# Mutating a minibinder against a Lactobacillaceae Spx protein

The target was an RNA polymerase-binding regulatory protein from Lactobacillaceae, of the arsenate reductase (ArsC) family, Spx subfamily.

Target sequence: MINLCVLPSTASCRKAHRWLLEHRIPFHERNMNAQPLTETEIKHLLQYTYNGIDDSISTKSNAYHQLSKTTPIEDMPLSEAVRVLSQTPQLLRRPIIFDDHRLLCGFNQDEIRMFIPREQRVLKMQAMSEHQMA

Starting minibinder: MSSLEERLVSIIIYQIKALGRKRAERNVLKIIEEKGLKTLEQVEEALEEDAGLEIPNGPTEEQRKQAKEILEKVIEKVKEQ

All structures, and every verdict on whether a mutation helped, hurt or left binding alone, were computed rather than measured.

## Mutant 1: Gln15Trp

Gln15Trp weakened predicted binding. Gln15, in the binder's first helix, had only grazed target Leu78, and with tryptophan there the complex could not be modelled reliably. A large ring might have been expected to suit a neighboring leucine, but this position apparently did not favor one.

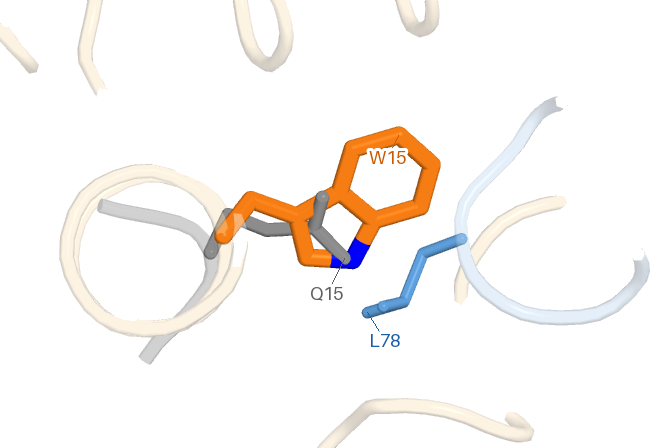
Gln15Trp beside target Leu78, with the old side chain in gray, the new one in orange and the target in blue. The close-ups each come from a single predicted structure, whose polar contacts are dashed; a bond that most other predictions lack is treated as absent in the text.

## Mutant 2: Ala18Phe

The Ala18Phe mutant was expected to be a weaker binder than the parent sequence. Ala18, also in helix 1, had nestled against target Leu46 and Leu78 while making a backbone-to-backbone hydrogen bond with target Ile53. Phenylalanine gave no dependable binding geometry, probably because so close an approach left little room for a ring.

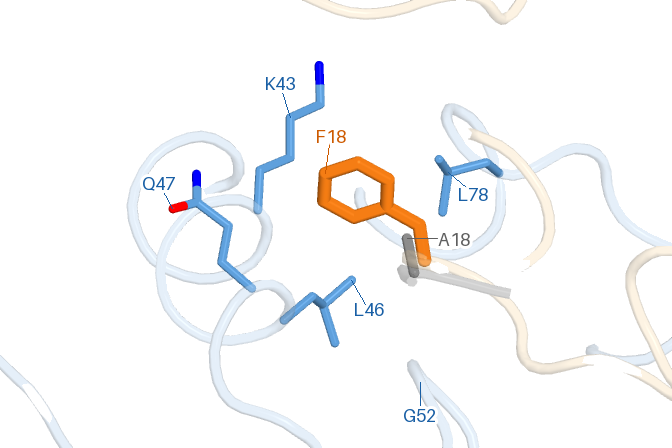
Ala18Phe with target Lys43, Leu46, Gln47, Gly52 and Leu78.

## Mutant 3: Glu49Ala

Glu49Ala scored above the parent in predicted binding and became the new parent sequence. Position 49, in the binder's third helix, only brushed target Lys43 before and after the mutation. Alanine generally favors helices, which may have helped, but the contacts did not explain the gain.

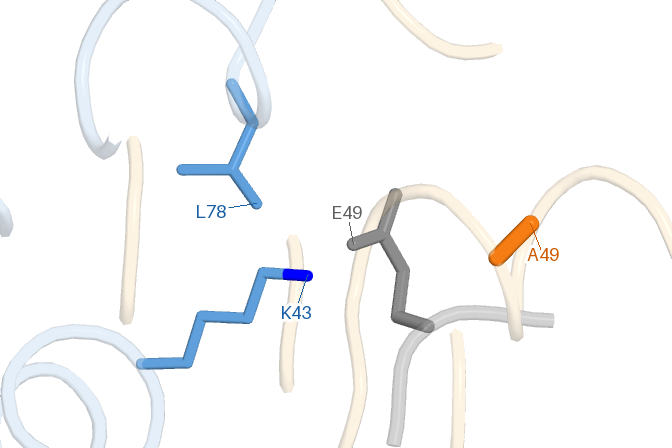
Glu49Ala with target Lys43 and Leu78.

## Mutant 4: Arg23Gln

With Arg23Gln, predicted binding was far weaker. From the binder's second helix, Arg23 had donated hydrogen bonds to the backbone of target Ile73, Glu74 and Met76 and rested against Glu74. The mutant could not be placed on the target with confidence. Glutamine, shorter and uncharged, presumably could not replace a guanidinium group, which can engage several backbone carbonyls at once.

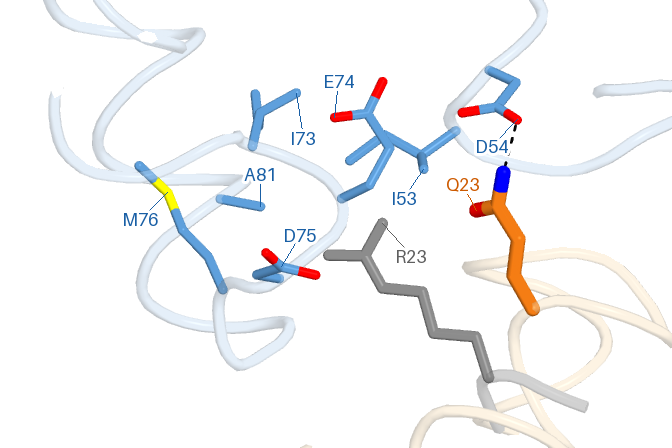
Arg23Gln with target Ile53, Asp54, Ile73 to Met76 and Ala81.

## Mutant 5: Leu53Gln

Leu53Gln scored far below the parent in predicted binding. Leu53, in the binder loop after helix 3, had lain against target Gln47, and the mutant had no trustworthy bound arrangement. In this version of the loop, a polar side chain may have removed useful nonpolar contact or altered the loop's shape.

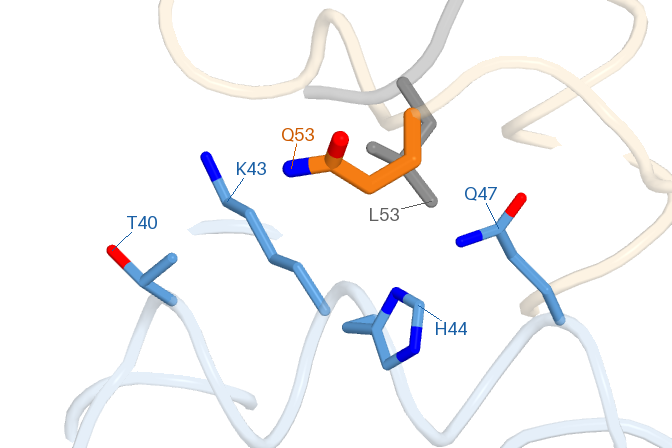
Leu53Gln with target Thr40, Lys43, His44 and Gln47.

## Mutant 6: Ile55Met

Ile55Met strengthened predicted binding and was carried forward with Ala49. Both the old and new residues at this binder loop position made only glancing contact with target Gln47. An unbranched side chain may have let the loop settle more easily, although no new contact accounted for the improvement.

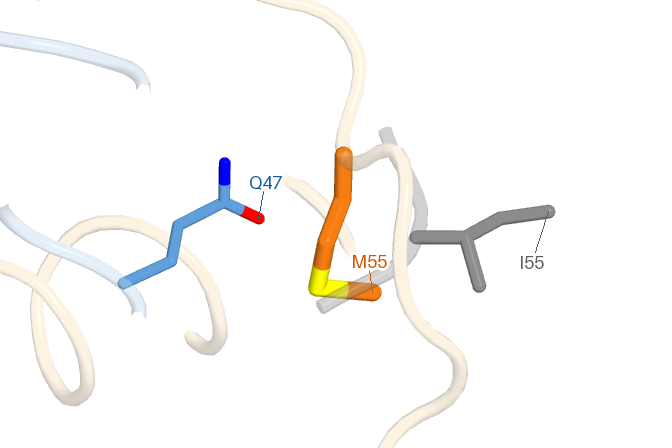
Ile55Met beside target Gln47.

## Mutant 7: Leu19Lys/Arg23Glu/Ile31Arg/Ala49Tyr

Leu19Lys/Arg23Glu/Ile31Arg/Ala49Tyr was expected to be a far weaker binder, and its placement was uncertain. In the parent, binder Leu19 leaned on target Leu78, and Arg23 now formed a salt bridge with target Asp54 besides its backbone hydrogen bonds. Ile31 made no lasting target contact, and Ala49 just reached target Ser79.

Reversing the charge near Asp54 and putting lysine against a leucine were both plausible causes, but their effects could not be separated.

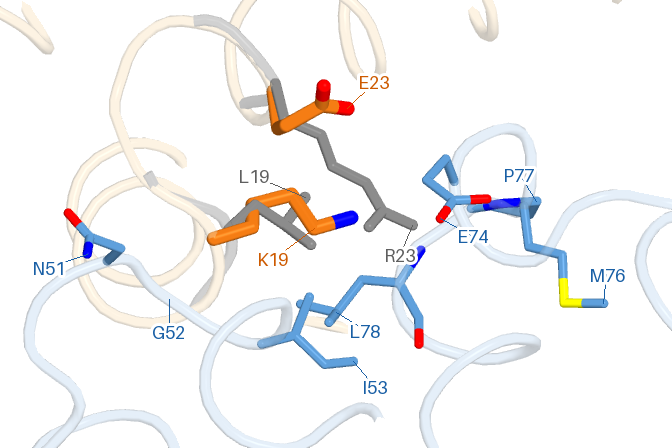
Arg23Glu and Leu19Lys, laid onto the parent's pose, with target Asn51 to Ile53, Glu74 and Met76 to Leu78.

## Mutant 8: Gln15Met

Predicted binding fell sharply with Gln15Met. Methionine skimmed target Leu78 much as glutamine had, so the contacts offered no explanation. Both hydrophobic replacements at binder position 15 had now fared worse, suggesting that the polar glutamine mattered in some way beyond its slight contact with the target.

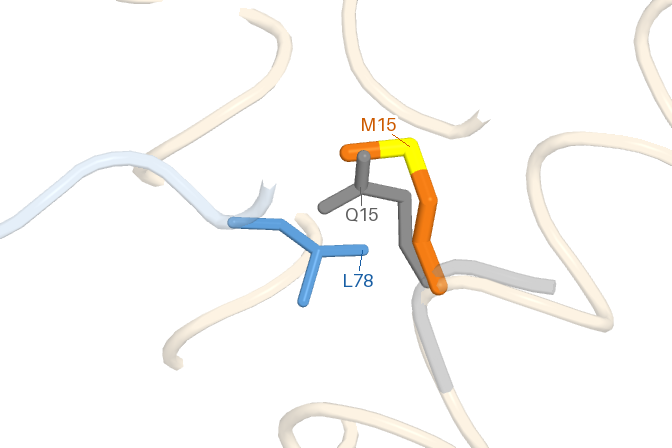
Gln15Met beside target Leu78.

## Mutant 9: Arg26His

Arg26His left predicted binding about the same, and the parent sequence was kept. Arg26, in binder helix 2, had hydrogen-bonded to the backbone of target Glu74, whereas histidine held no persistent contact. Elsewhere, binder Ala51 came to rest against target Leu78. Either the lost bond contributed little or the new contact offset it.

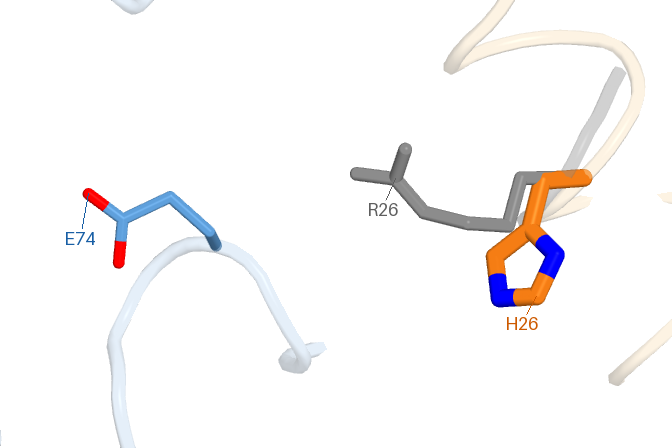
Arg26His beside target Glu74.

## Mutant 10: Arg23Tyr

The Arg23Tyr mutant was predicted to bind far more weakly, with no reliable model of the complex. Tyrosine could not reproduce arginine's salt bridge to target Asp54, and its hydroxyl was a poor substitute for the donors that had reached the backbone of Ile73, Glu74 and Met76. Together with the glutamine result, this suggested that the site needed arginine's charge and hydrogen-bonding reach.

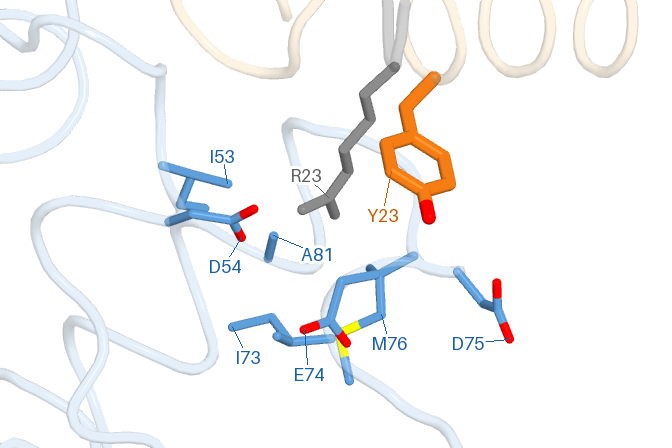
Arg23Tyr with target Ile53, Asp54, Ile73 to Met76 and Ala81.

## Mutant 11: Gly20Phe/Asp50Ser/Leu53Glu/Asn57Asp

Gly20Phe/Asp50Ser/Leu53Glu/Asn57Asp scored far below the parent in predicted binding and lacked a well-defined bound position. In the parent, Asp50 of binder helix 3 lay against target Pro77 and Leu78 and hydrogen-bonded to the Leu78 and Ser79 backbone and the Ser79 side chain. Binder Leu53 now rested on target Lys43 and His44. In the binder's loops, Gly20 grazed target Gly52, and Asn57 grazed target Gln47 and Tyr48.

Asp50 had the most extensive interactions to lose, but any of the mutations could have contributed.

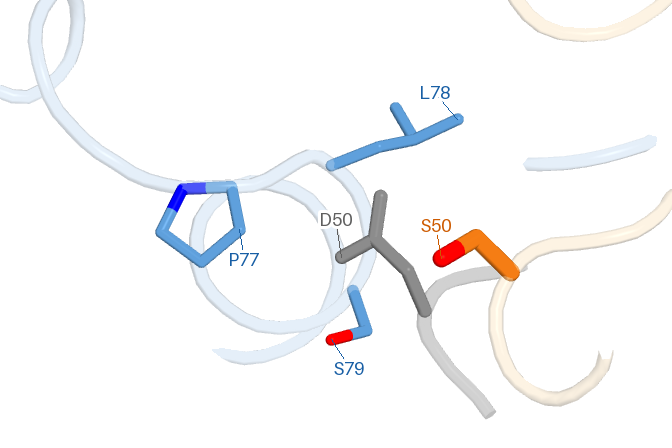
Asp50Ser, laid onto the parent's pose, with target Pro77, Leu78 and Ser79.

## Mutant 12: Gly20Tyr/Arg23Trp/Lys30Asn/Leu53Asn

For Gly20Tyr/Arg23Trp/Lys30Asn/Leu53Asn, predicted binding was far weaker, and no convincing complex emerged. The mutations put a ring in the binder loop beside target Gly52 and removed the arginine that held target Asp54 and the nearby backbone. They also replaced Lys30 of helix 2, which had hydrogen-bonded to the backbone of target Asp75, and the leucine lying on target Lys43 and His44. Given the single mutants, losing Arg23 might have sufficed, leaving the other mutations unjudged.

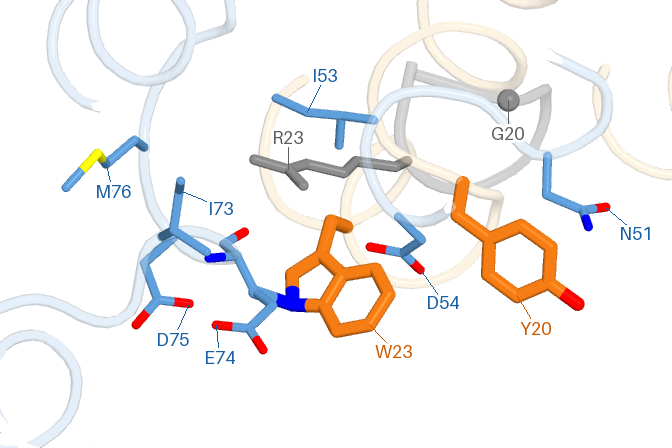
Arg23Trp and Gly20Tyr with target Asn51, Ile53, Asp54 and Ile73 to Met76.

## Mutant 13: Leu19Met

Leu19Met made the design a far weaker predicted binder. Methionine, at the end of binder helix 1, still sat against target Leu78, but binder Arg23 lost its hydrogen bond to the backbone of target Met76. Leucine's branched shape may therefore have helped position the neighboring arginine, something hydrophobicity alone did not ensure.

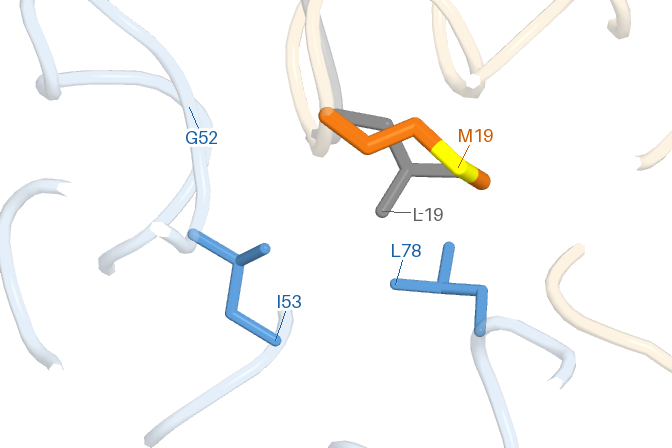
Leu19Met with target Gly52, Ile53 and Leu78.

## Mutant 14: Asn57Ile

Asn57Ile gave stronger predicted binding and joined Ala49 and Met55 in the parent sequence. Where asparagine had only brushed target Gln47 and Tyr48, isoleucine settled against both, and its backbone hydrogen-bonded to Gln47. Binder Glu54 and the backbone of Met55 also gained hydrogen bonds to Gln47. A nonpolar side chain against the tyrosine plausibly steadied the loop, aligning its polar groups with the glutamine.

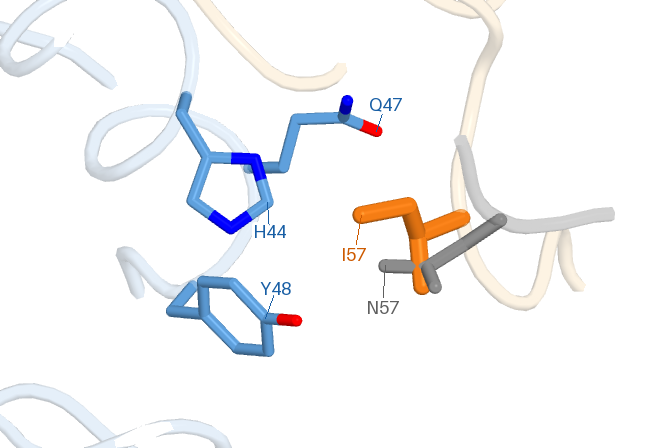
Asn57Ile with target His44, Gln47 and Tyr48.

## Mutant 15: Asp50Thr

After Asp50Thr, predicted binding dropped far below that of the parent, and the binder's placement became unreliable. Asp50 had touched target Leu78 and hydrogen-bonded to the Leu78 and Ser79 backbone and the Ser79 side chain. A carboxylate is well suited to accepting bonds from exposed backbone amides at the start of a helix, as here. Neutral, branched threonine probably could not cap that site as well.

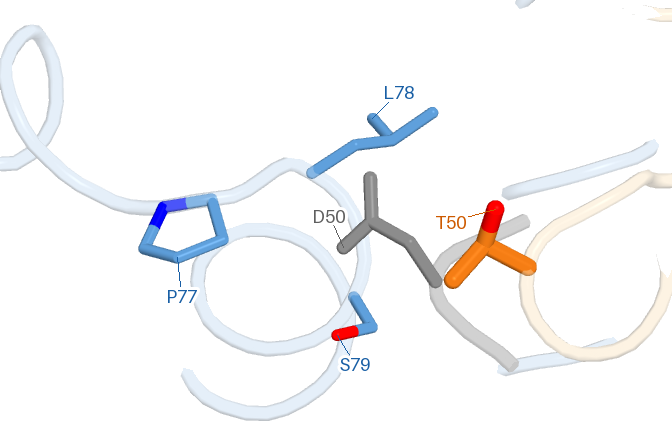
Asp50Thr with target Pro77, Leu78 and Ser79.

## Mutant 16: Lys17His/Gly20Tyr/Asp50Ile/Glu54Tyr

Lys17His/Gly20Tyr/Asp50Ile/Glu54Tyr was expected to bind far more weakly, and its bound geometry was unresolved. Lys17 of binder helix 1 had lain along target Gln47, its backbone hydrogen-bonded to target Thr49. Gly20 had skirted target Asn51 and Gly52, and Glu54 had hydrogen-bonded to target His44 and Gln47. Isoleucine at position 50 offered no side-chain acceptor for target Leu78 and Ser79, making it a likely contributor, though the blame could not be apportioned.

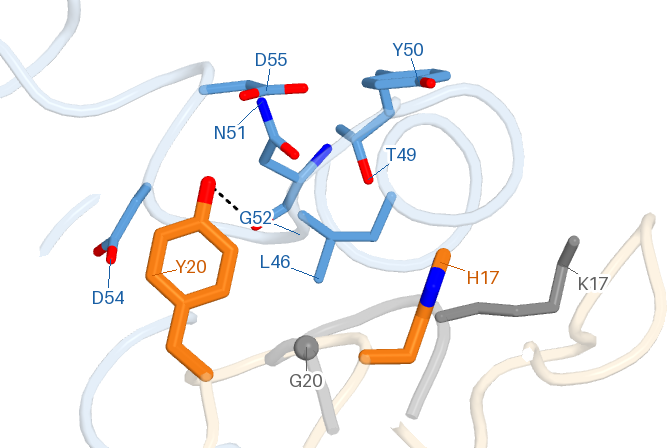
Lys17His and Gly20Tyr with target Leu46, Thr49 to Gly52, Asp54 and Asp55.

## Mutant 17: Glu48Lys/Leu53Asn/Met55Lys/Gly58Glu

Glu48Lys/Leu53Asn/Met55Lys/Gly58Glu scored above the parent in predicted binding, and the whole set was kept. Binder position 48, in helix 3, and loop positions 53 and 58 had no sustained target contact before or after. Lys55 preserved the backbone hydrogen bond to target Gln47. The contacts did not explain the gain, and no single mutation could be credited.

Leu53 had already moved off the target in this parent, which may be why a polar residue was now tolerated there, unlike in mutant 5.

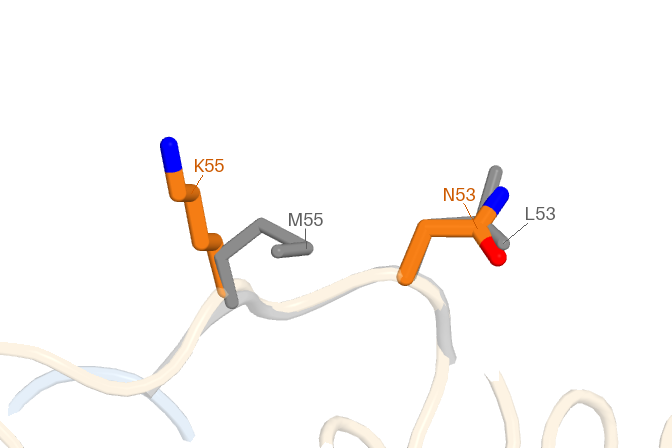
Met55Lys and Leu53Asn, with no target residue close enough to be drawn.

## The final design

The best design was mutant 17, which differed from the start by Glu48Lys/Glu49Ala/Leu53Asn/Ile55Lys/Asn57Ile/Gly58Glu. Its predicted binding was far stronger than that of the starting minibinder, and its interface was modelled with confidence.

Final sequence: MSSLEERLVSIIIYQIKALGRKRAERNVLKIIEEKGLKTLEQVEEALKADAGNEKPIEPTEEQRKQAKEILEKVIEKVKEQ

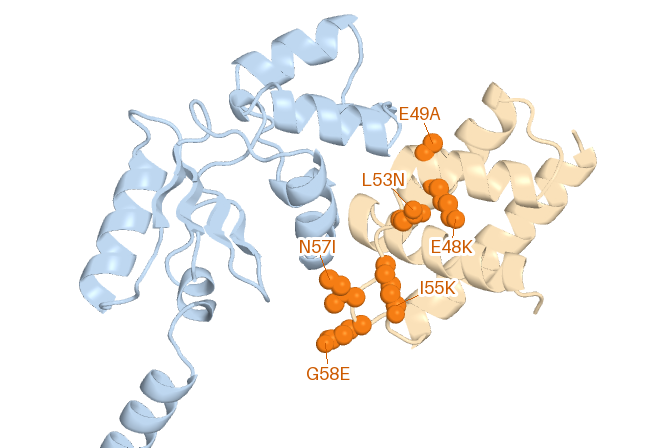
The final complex, with the target in pale blue, the binder in pale orange and side chains that differ from the start as orange spheres.

## What the predictions favored

The predictions favored a close-fitting first helix against target Leu46, Gln47 and Leu78. That meant a small alanine at binder position 18, leucine at 19 and the polar glutamine at 15. Binder Tyr14 also lay against target Lys43, Gln47 and Leu78 and hydrogen-bonded to the Lys43 backbone, but was never varied. Lys17, along target Gln47, was changed only in combination.

Charged anchors flanked this patch. Binder position 23 called for arginine, pairing with target Asp54 and the backbone of Ile73, Glu74 and Met76. Position 50 called for aspartate, accepting hydrogen bonds at target Leu78 and Ser79. Arg26 was less critical.

The gains came from helix 3 and the following loop. The clearest was isoleucine at binder position 57 against target Gln47 and Tyr48, supported by hydrogen bonds from Glu54 and the loop backbone to Gln47.

The changes to avoid were replacing Arg23 or Asp50, putting a ring at position 18, making position 15 hydrophobic, and exchanging Leu19 even for methionine. Aromatic residues at position 20 appeared only in weaker predicted binders, though never alone, and a polar residue at 53 was favored only in a set of mutations made after that position had left the interface.